Student: The target is a DUF2059 domain-containing protein from Comamonadaceae.

Target sequence: MPPIISRIVLTAFLTVSFVTQAQTPQGAPALSPTAMLVQSMGFAAEFKAQVQRMQALPNHAEKTAPRLLALEKKMINLSEVELGGAIARALDTSLSASDSILIAEHYNSSLGKKLARLTEQAQAAAAKDKTASFTVHLANLLQTLSPDERRGLDTFAATGATDRLVKLLDSEAFNQALLRELEALPVAAR

Starting minibinder: MSDKFLEEGKEAVEVAKEKGFSPSEIEFLALGFIQELDDNAEDHDEYEEVKEVFEYLEEVFSR

This is the structural model for those sequences.
Amino acid sequence: MPPIISRIVLTAFLTVSFVTQAQTPQGAPALSPTAMLVQSMGFAAEFKAQVQRMQALPNHAEKTAPRLLALEKKMINLSEVELGGAIARALDTSLSASDSILIAEHYNSSLGKKLARLTEQAQAAAAKDKTASFTVHLANLLQTLSPDERRGLDTFAATGATDRLVKLLDSEAFNQALLRELEALPVAAR
Amino acid sequence: MSDKFLEEGKEAVEVAKEKGFSPSEIEFLALGFIQELDDNAEDHDEYEEVKEVFEYLEEVFSR
């Protein structure tokens, strides 16, 4: 079980600033709900960014099995479309369409977008004010949520959809499915 | 091997509880904390500690 793959996706949930408007290509087949989620949340870009952060760690090449280094190189060299497809297919066996829809609807809602903005503000505040941690800054900003917004967050959390996705992304089943999908793709052109 | 990140995570949860946050707000804070740790890990030992913190918080919030 490669631990790198099980950890890559946690950060994608909190960088909802990648709610770039997904544009359906003209003439393309309709994407499944899971593929739409992967595209709309920018999971492929986040997987690449996480691999790049791992590769920047001291002695990474010496501390990482050669097979995993090869997979990292493949993930970075695949297009976002190819990598996103592999991620979506790996999720599709375990993540329900209803969970995919619930998560995407939340992150595209006004509440989900506000939560992303508050997270970015906390990051900026923590960079400027070292007397408090990022978490303290974010906690202070969350106190600005209205009662309706707090109930909306509670309602979304009660679905369990995020928890199931987070656990799935950390699971051995997802790691093995993703490895199979990556190995099935052609090697990047030399 | 340091427990610094785990201690920070436990403190953050306690601060959120003292502020009267709901379990869903505490969960959102915890995910934000993990992302921040993961983004700022500077070596493989810190990266492995983030994994331990994530596993701890996942169990706390999966009830």

Tutor: All structures and binding outcomes here are computed, not measured.

Student: What does E42D+D43L+K51N do to the binder?

Tutor: Loop residues E42 and D43 graze target L57 and P58, while K51 in helix 3 rests against target R7. The design underperforms in silico, so the start remains the parent. N51 hydrogen-bonds to target R7, but both loop residues lose touch, and binder H44 separates from target H60. That loosening may explain the drop.

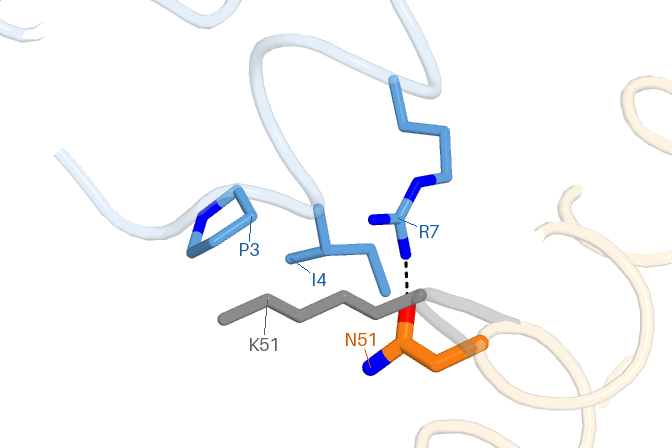
K51N near target P3, I4 and R7, with the old side chain gray, the new one orange and target residues blue. Here and below, any dashes link polar atoms that lie close in one sampled model; the text counts only contacts that most of the models share.

Student: And L29M+Q35K?

Tutor: In helix 2, L29 touches target L138, A139 and L142, and Q35 touches target T11 and L14. This design is predicted to bind more tightly and becomes the parent. M29 keeps leucine's partners, and K35 shifts to target T15 and F18. Binder F28, F33 and E36 gain contacts with target F18, F134 and Q123, respectively. The helix may sit better, though neither edit can be credited alone.

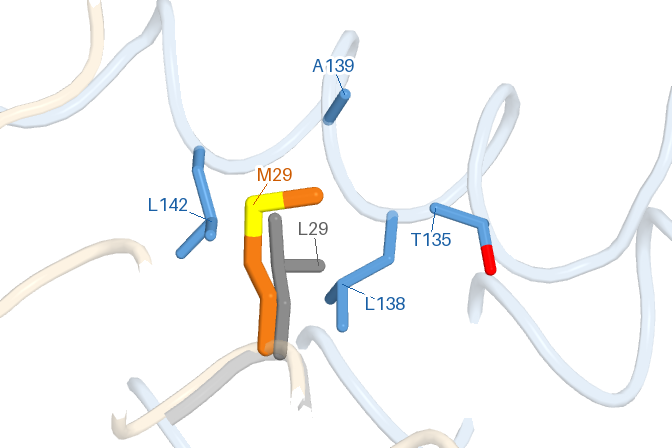
L29M beside target T135, L138, A139 and L142.

Student: What about E11S+F28I+D38N?

Tutor: E11 in helix 1 has no steady partner. F28 nestles among target F18, L115, L138 and L142, and D38 forms salt bridges with target R7 and R53. The edits are predicted to diminish binding and are dropped. I28 reaches target L153 but loses F18 and L138, while neutral N38 trades the salt bridges for a hydrogen bond to target T11. Isoleucine may be too small to span this hydrophobic pocket.

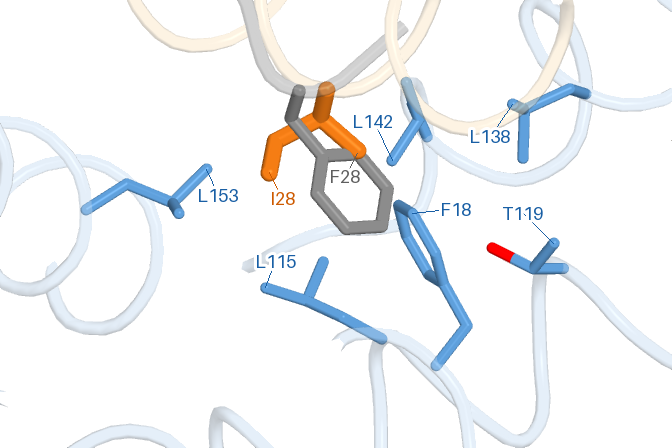
F28I among target F18, L115, L138, L142 and L153.

Student: How does F21Y+E25Y+M29H fare?

Tutor: Loop residue F21 covers target A139, L142 and Q143, E25 pairs with target R150, and M29 touches target L138, A139 and L142. By the model, the design is far less likely to bind, so the parent stays. Y21 and H29 hydrogen-bond to the target backbone, but both leave target L142, and Y25 replaces the salt bridge with a hydrogen bond. These polar contacts probably cannot repay the lost charge pairing and hydrophobic burial.

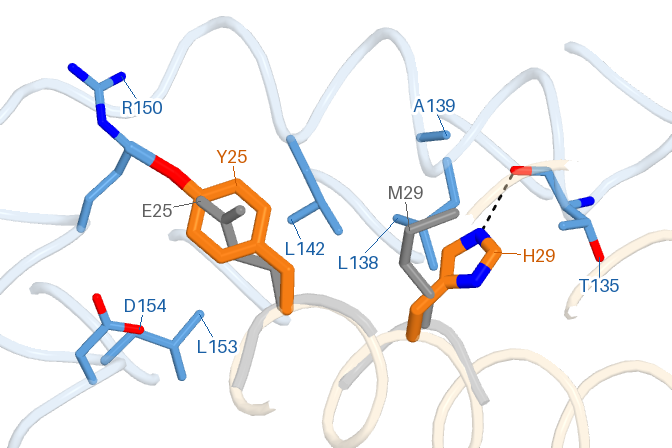
M29H and E25Y near target T135, L138, L142 and R150.

Student: What happens with V15I+Y47W+E55L?

Tutor: V15 touches target T135 and V136. Y47 lies against target R7, M54 and L57 and hydrogen-bonds to R53, while E55 sits near the like-charged target D170. Predicted binding hardly changes, and the parent stands. W47 reaches target I4 but loses the R53 bond, and L55 removes the repulsion. Gains and losses may cancel.

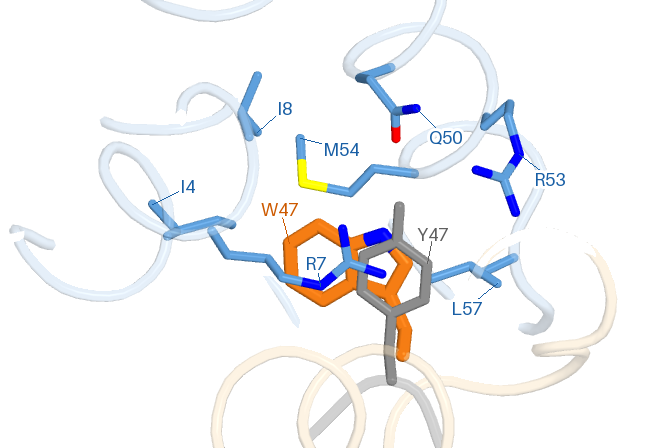
Y47W with target I4, R7, R53, M54 and L57.

Student: And E42N+E58F+R63A?

Tutor: E42 skims target L57 and P58, E58 lies near target D170, and terminal R63 has a backbone hydrogen bond with target K167. The design ties with the parent in silico and is set aside. N42 stays peripheral, F58 meets target D163 and V166, and A63 loses contact. This end of the binder seems tolerant.

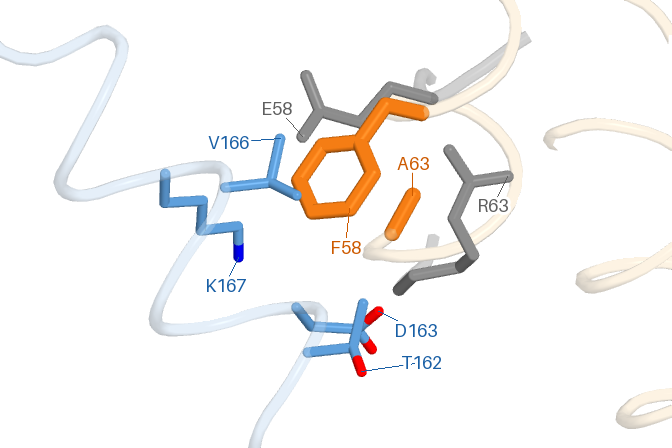
E58F and R63A near target D163, V166 and K167.

Student: What does H44N+F54L do?

Tutor: In helix 3, H44 touches target L57, H60 and K63, with a hydrogen bond to H60, and F54 contacts target L10 and V166. The design is predicted to bind more weakly and is discarded. N44 only brushes the target, and L54 keeps just target L10. Both replacements probably lack the reach of the rings.

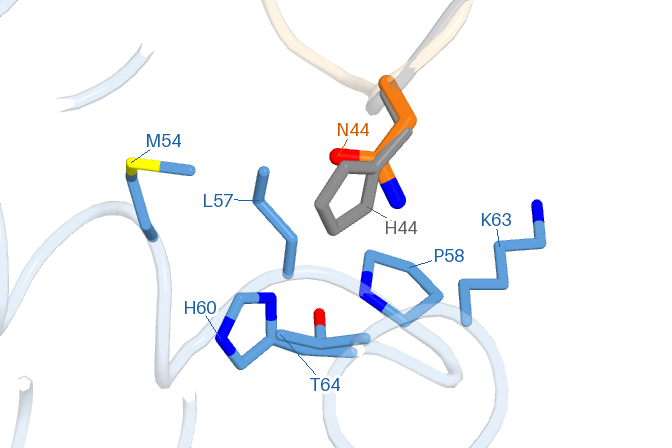
H44N beside target L57, P58, H60 and K63.

Student: What about A12T alone?

Tutor: A12 in helix 1 rests on target T135. The design is about as likely to bind, by the model, so alanine stays. T12 adds a hydrogen bond to that same residue, perhaps merely replacing one with water.

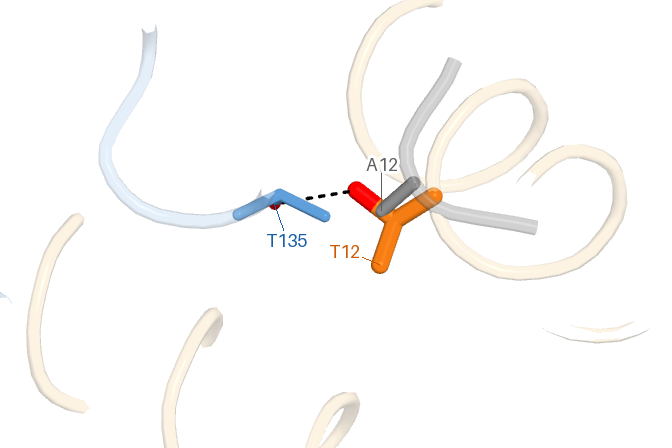
A12T next to target T135.

Student: And E11D+F33Y?

Tutor: E11 has no lasting contact, and F33 leans on target F134. The prediction is essentially unchanged, and neither edit is kept. D11 remains free and Y33 keeps the aromatic contact, so its hydroxyl apparently adds little.

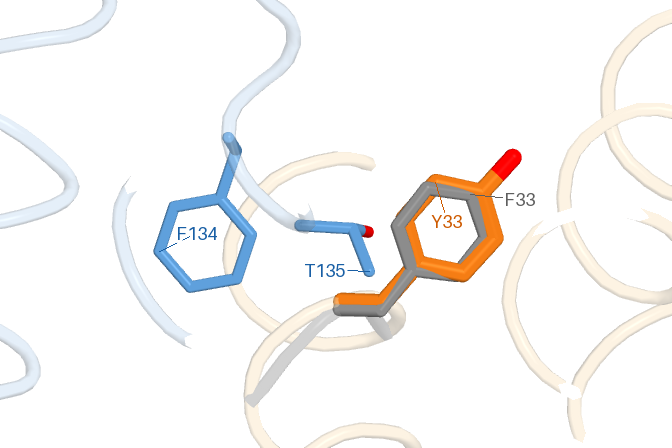
F33Y beside target F134 and T135.

Student: How about R63Q?

Tutor: R63 makes that backbone hydrogen bond with target K167. In silico the design performs like the parent, which stays. Q63 has no stable partner, suggesting that the bond is dispensable.

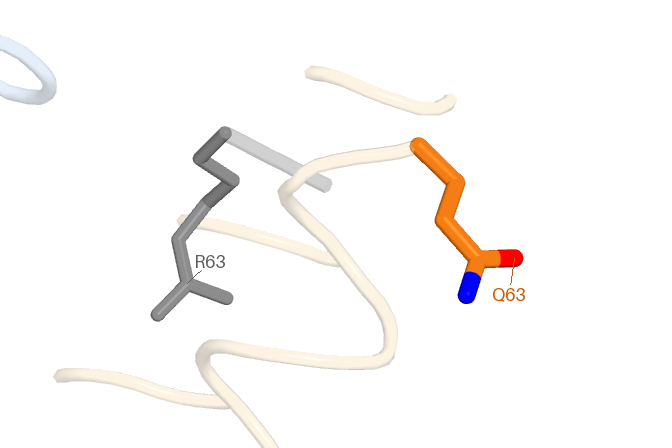
R63Q, with the old binder laid onto the new pose and no target residue close enough to draw.

Student: What comes of G32S+Y47L?

Tutor: G32 in helix 2 scarcely reaches target F18 and F134, while Y47 contacts target R7, R53, M54 and L57. The pair is predicted to boost binding, giving a new parent. S32 now sits against target F18 and F134, and L47 retains target R7 and M54. Serine may fill a gap and steady the helix better than glycine, although its effect cannot be separated from leucine's.

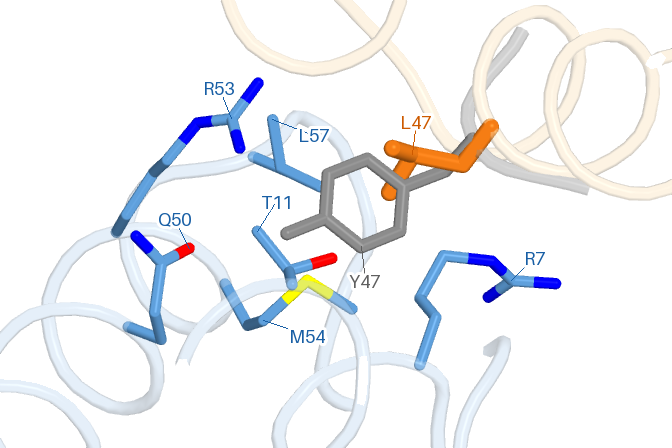
Y47L near target R7, R53, M54 and L57.

Student: And A12R+F54W?

Tutor: A12 touches target T135, and F54 touches target L10 and V166. This design underperforms badly in silico and is dropped. R12 hydrogen-bonds to target S133 and T135, and W54 adds target L14. However, binder K19, M29 and F33 lose target A139, L138 and F134, respectively. The extra bulk may push the binder out of its seat.

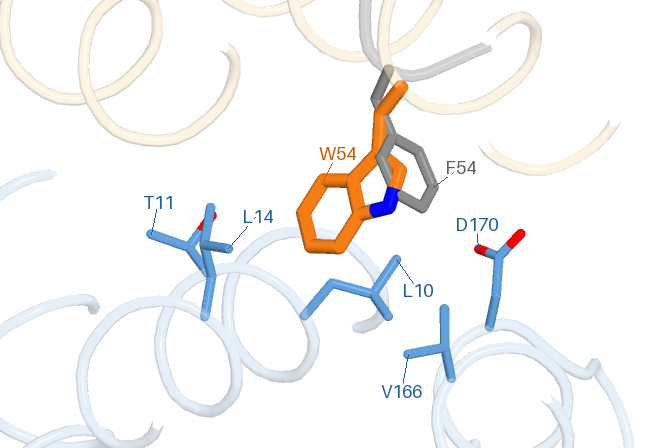
F54W among target L10, L14 and V166.

Student: What about E25D+E36P?

Tutor: E25 forms the salt bridge with target R150, while E36 hydrogen-bonds to target Q123 and lies against F134. The design is far less likely to bind, by the model, and the parent remains. No reliable bound arrangement emerges, so there are no contacts to interpret. Proline may disrupt helix 2, and the shorter aspartate may struggle to reach its partner.

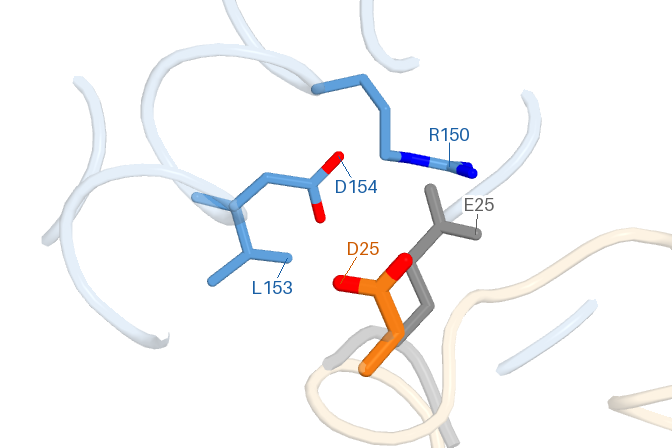
E25D with target R150, L153 and D154.

Student: How does M29L+D38Q+E42Q do?

Tutor: M29 touches target L138, A139 and L142. D38 contacts target T11 and forms a salt bridge with R53, and E42 grazes target L57 and P58. The design outperforms the parent in silico and replaces it. The restored L29 adds target T135, Q38 hydrogen-bonds to target Q50, and Q42 stays marginal. Binder K19 also gains hydrogen bonds to target N140 and Q143. These polar contacts may help, but no edit is isolated.

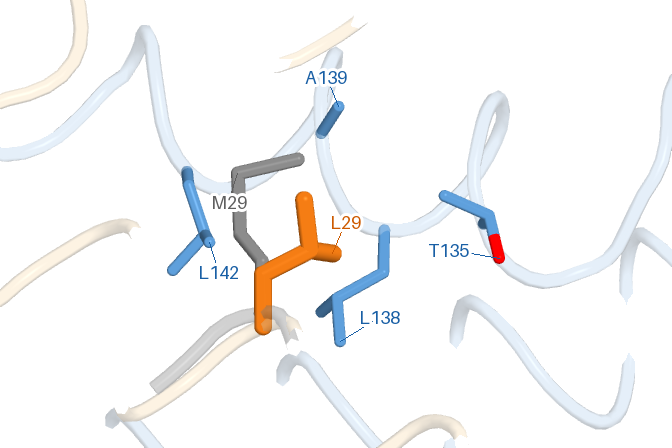
M29L beside target T135, L138, A139 and L142.

Student: And E27L+E36Y?

Tutor: E27 sits near the like-charged target D163, and E36 contacts target Q123 and F134. Predicted binding stays about level, so the parent is retained. L27 removes the repulsion but finds no partner, while Y36 keeps target F134 and loses the Q123 bond. The effects may offset each other.

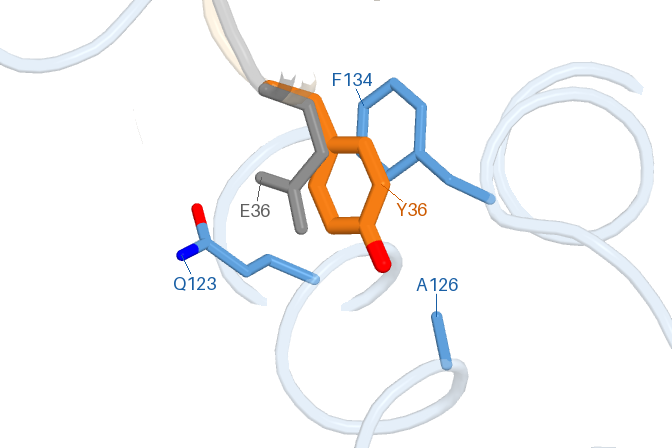
E36Y near target Q123, A126 and F134.

Student: What does F33L do?

Tutor: In this parent, F33 only brushes target F134 and T135. The design is predicted to bind more tightly, and the edit is kept. L33 touches those residues just as lightly, so its contacts do not explain the gain. Binder E27 is no longer close to target D163, which may reflect a helpful shift in position.

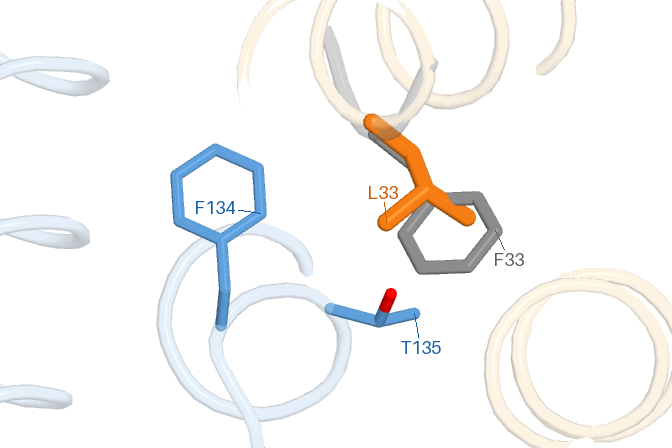
F33L next to target F134 and T135.

Student: Which design is best overall?

Tutor: That one, carrying G32S+F33L+Q35K+D38Q+E42Q+Y47L. It is predicted to bind far more tightly than the start, with a confidently modelled interface.

Final sequence: MSDKFLEEGKEAVEVAKEKGFSPSEIEFLALSLIKELQDNAQDHDELEEVKEVFEYLEEVFSR

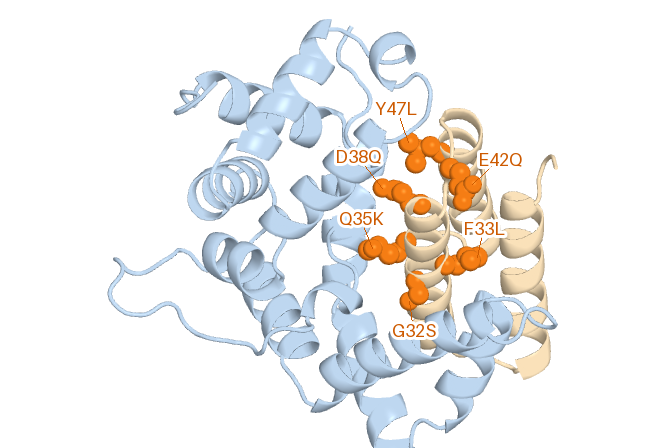
The whole final complex, with the target pale blue, the binder pale orange and side chains that differ from the start as orange spheres.

Student: So what does this target want from a binder?

Tutor: The predictions favor hydrophobic cover for the target's L115, L138, A139 and L142 patch, supplied by binder F21, F28 and leucine or methionine at 29. Polar contacts border it: binder E25 pairs with target R150, S22 and S24 bond to target D154, and K19 bonds to target N140 and Q143.

Further along the binder, they favor serine at 32, leucine at 33, lysine at 35, which ends up paired with target E46, and glutamine at 38 for target T11 and Q50. In helix 3, they favor histidine at 44 against target H60, leucine at 47 on target M54, and phenylalanine at 54 on target L10, where both smaller and larger replacements appear in designs predicted to be weaker.

They argue against polar groups at binder positions 21 and 29, smaller residues at 28 and 44, replacing E25, arginine at 12, and proline in helix 2. Most of these preferences are inferred from combined edits, and only F33L shows a predicted gain on its own.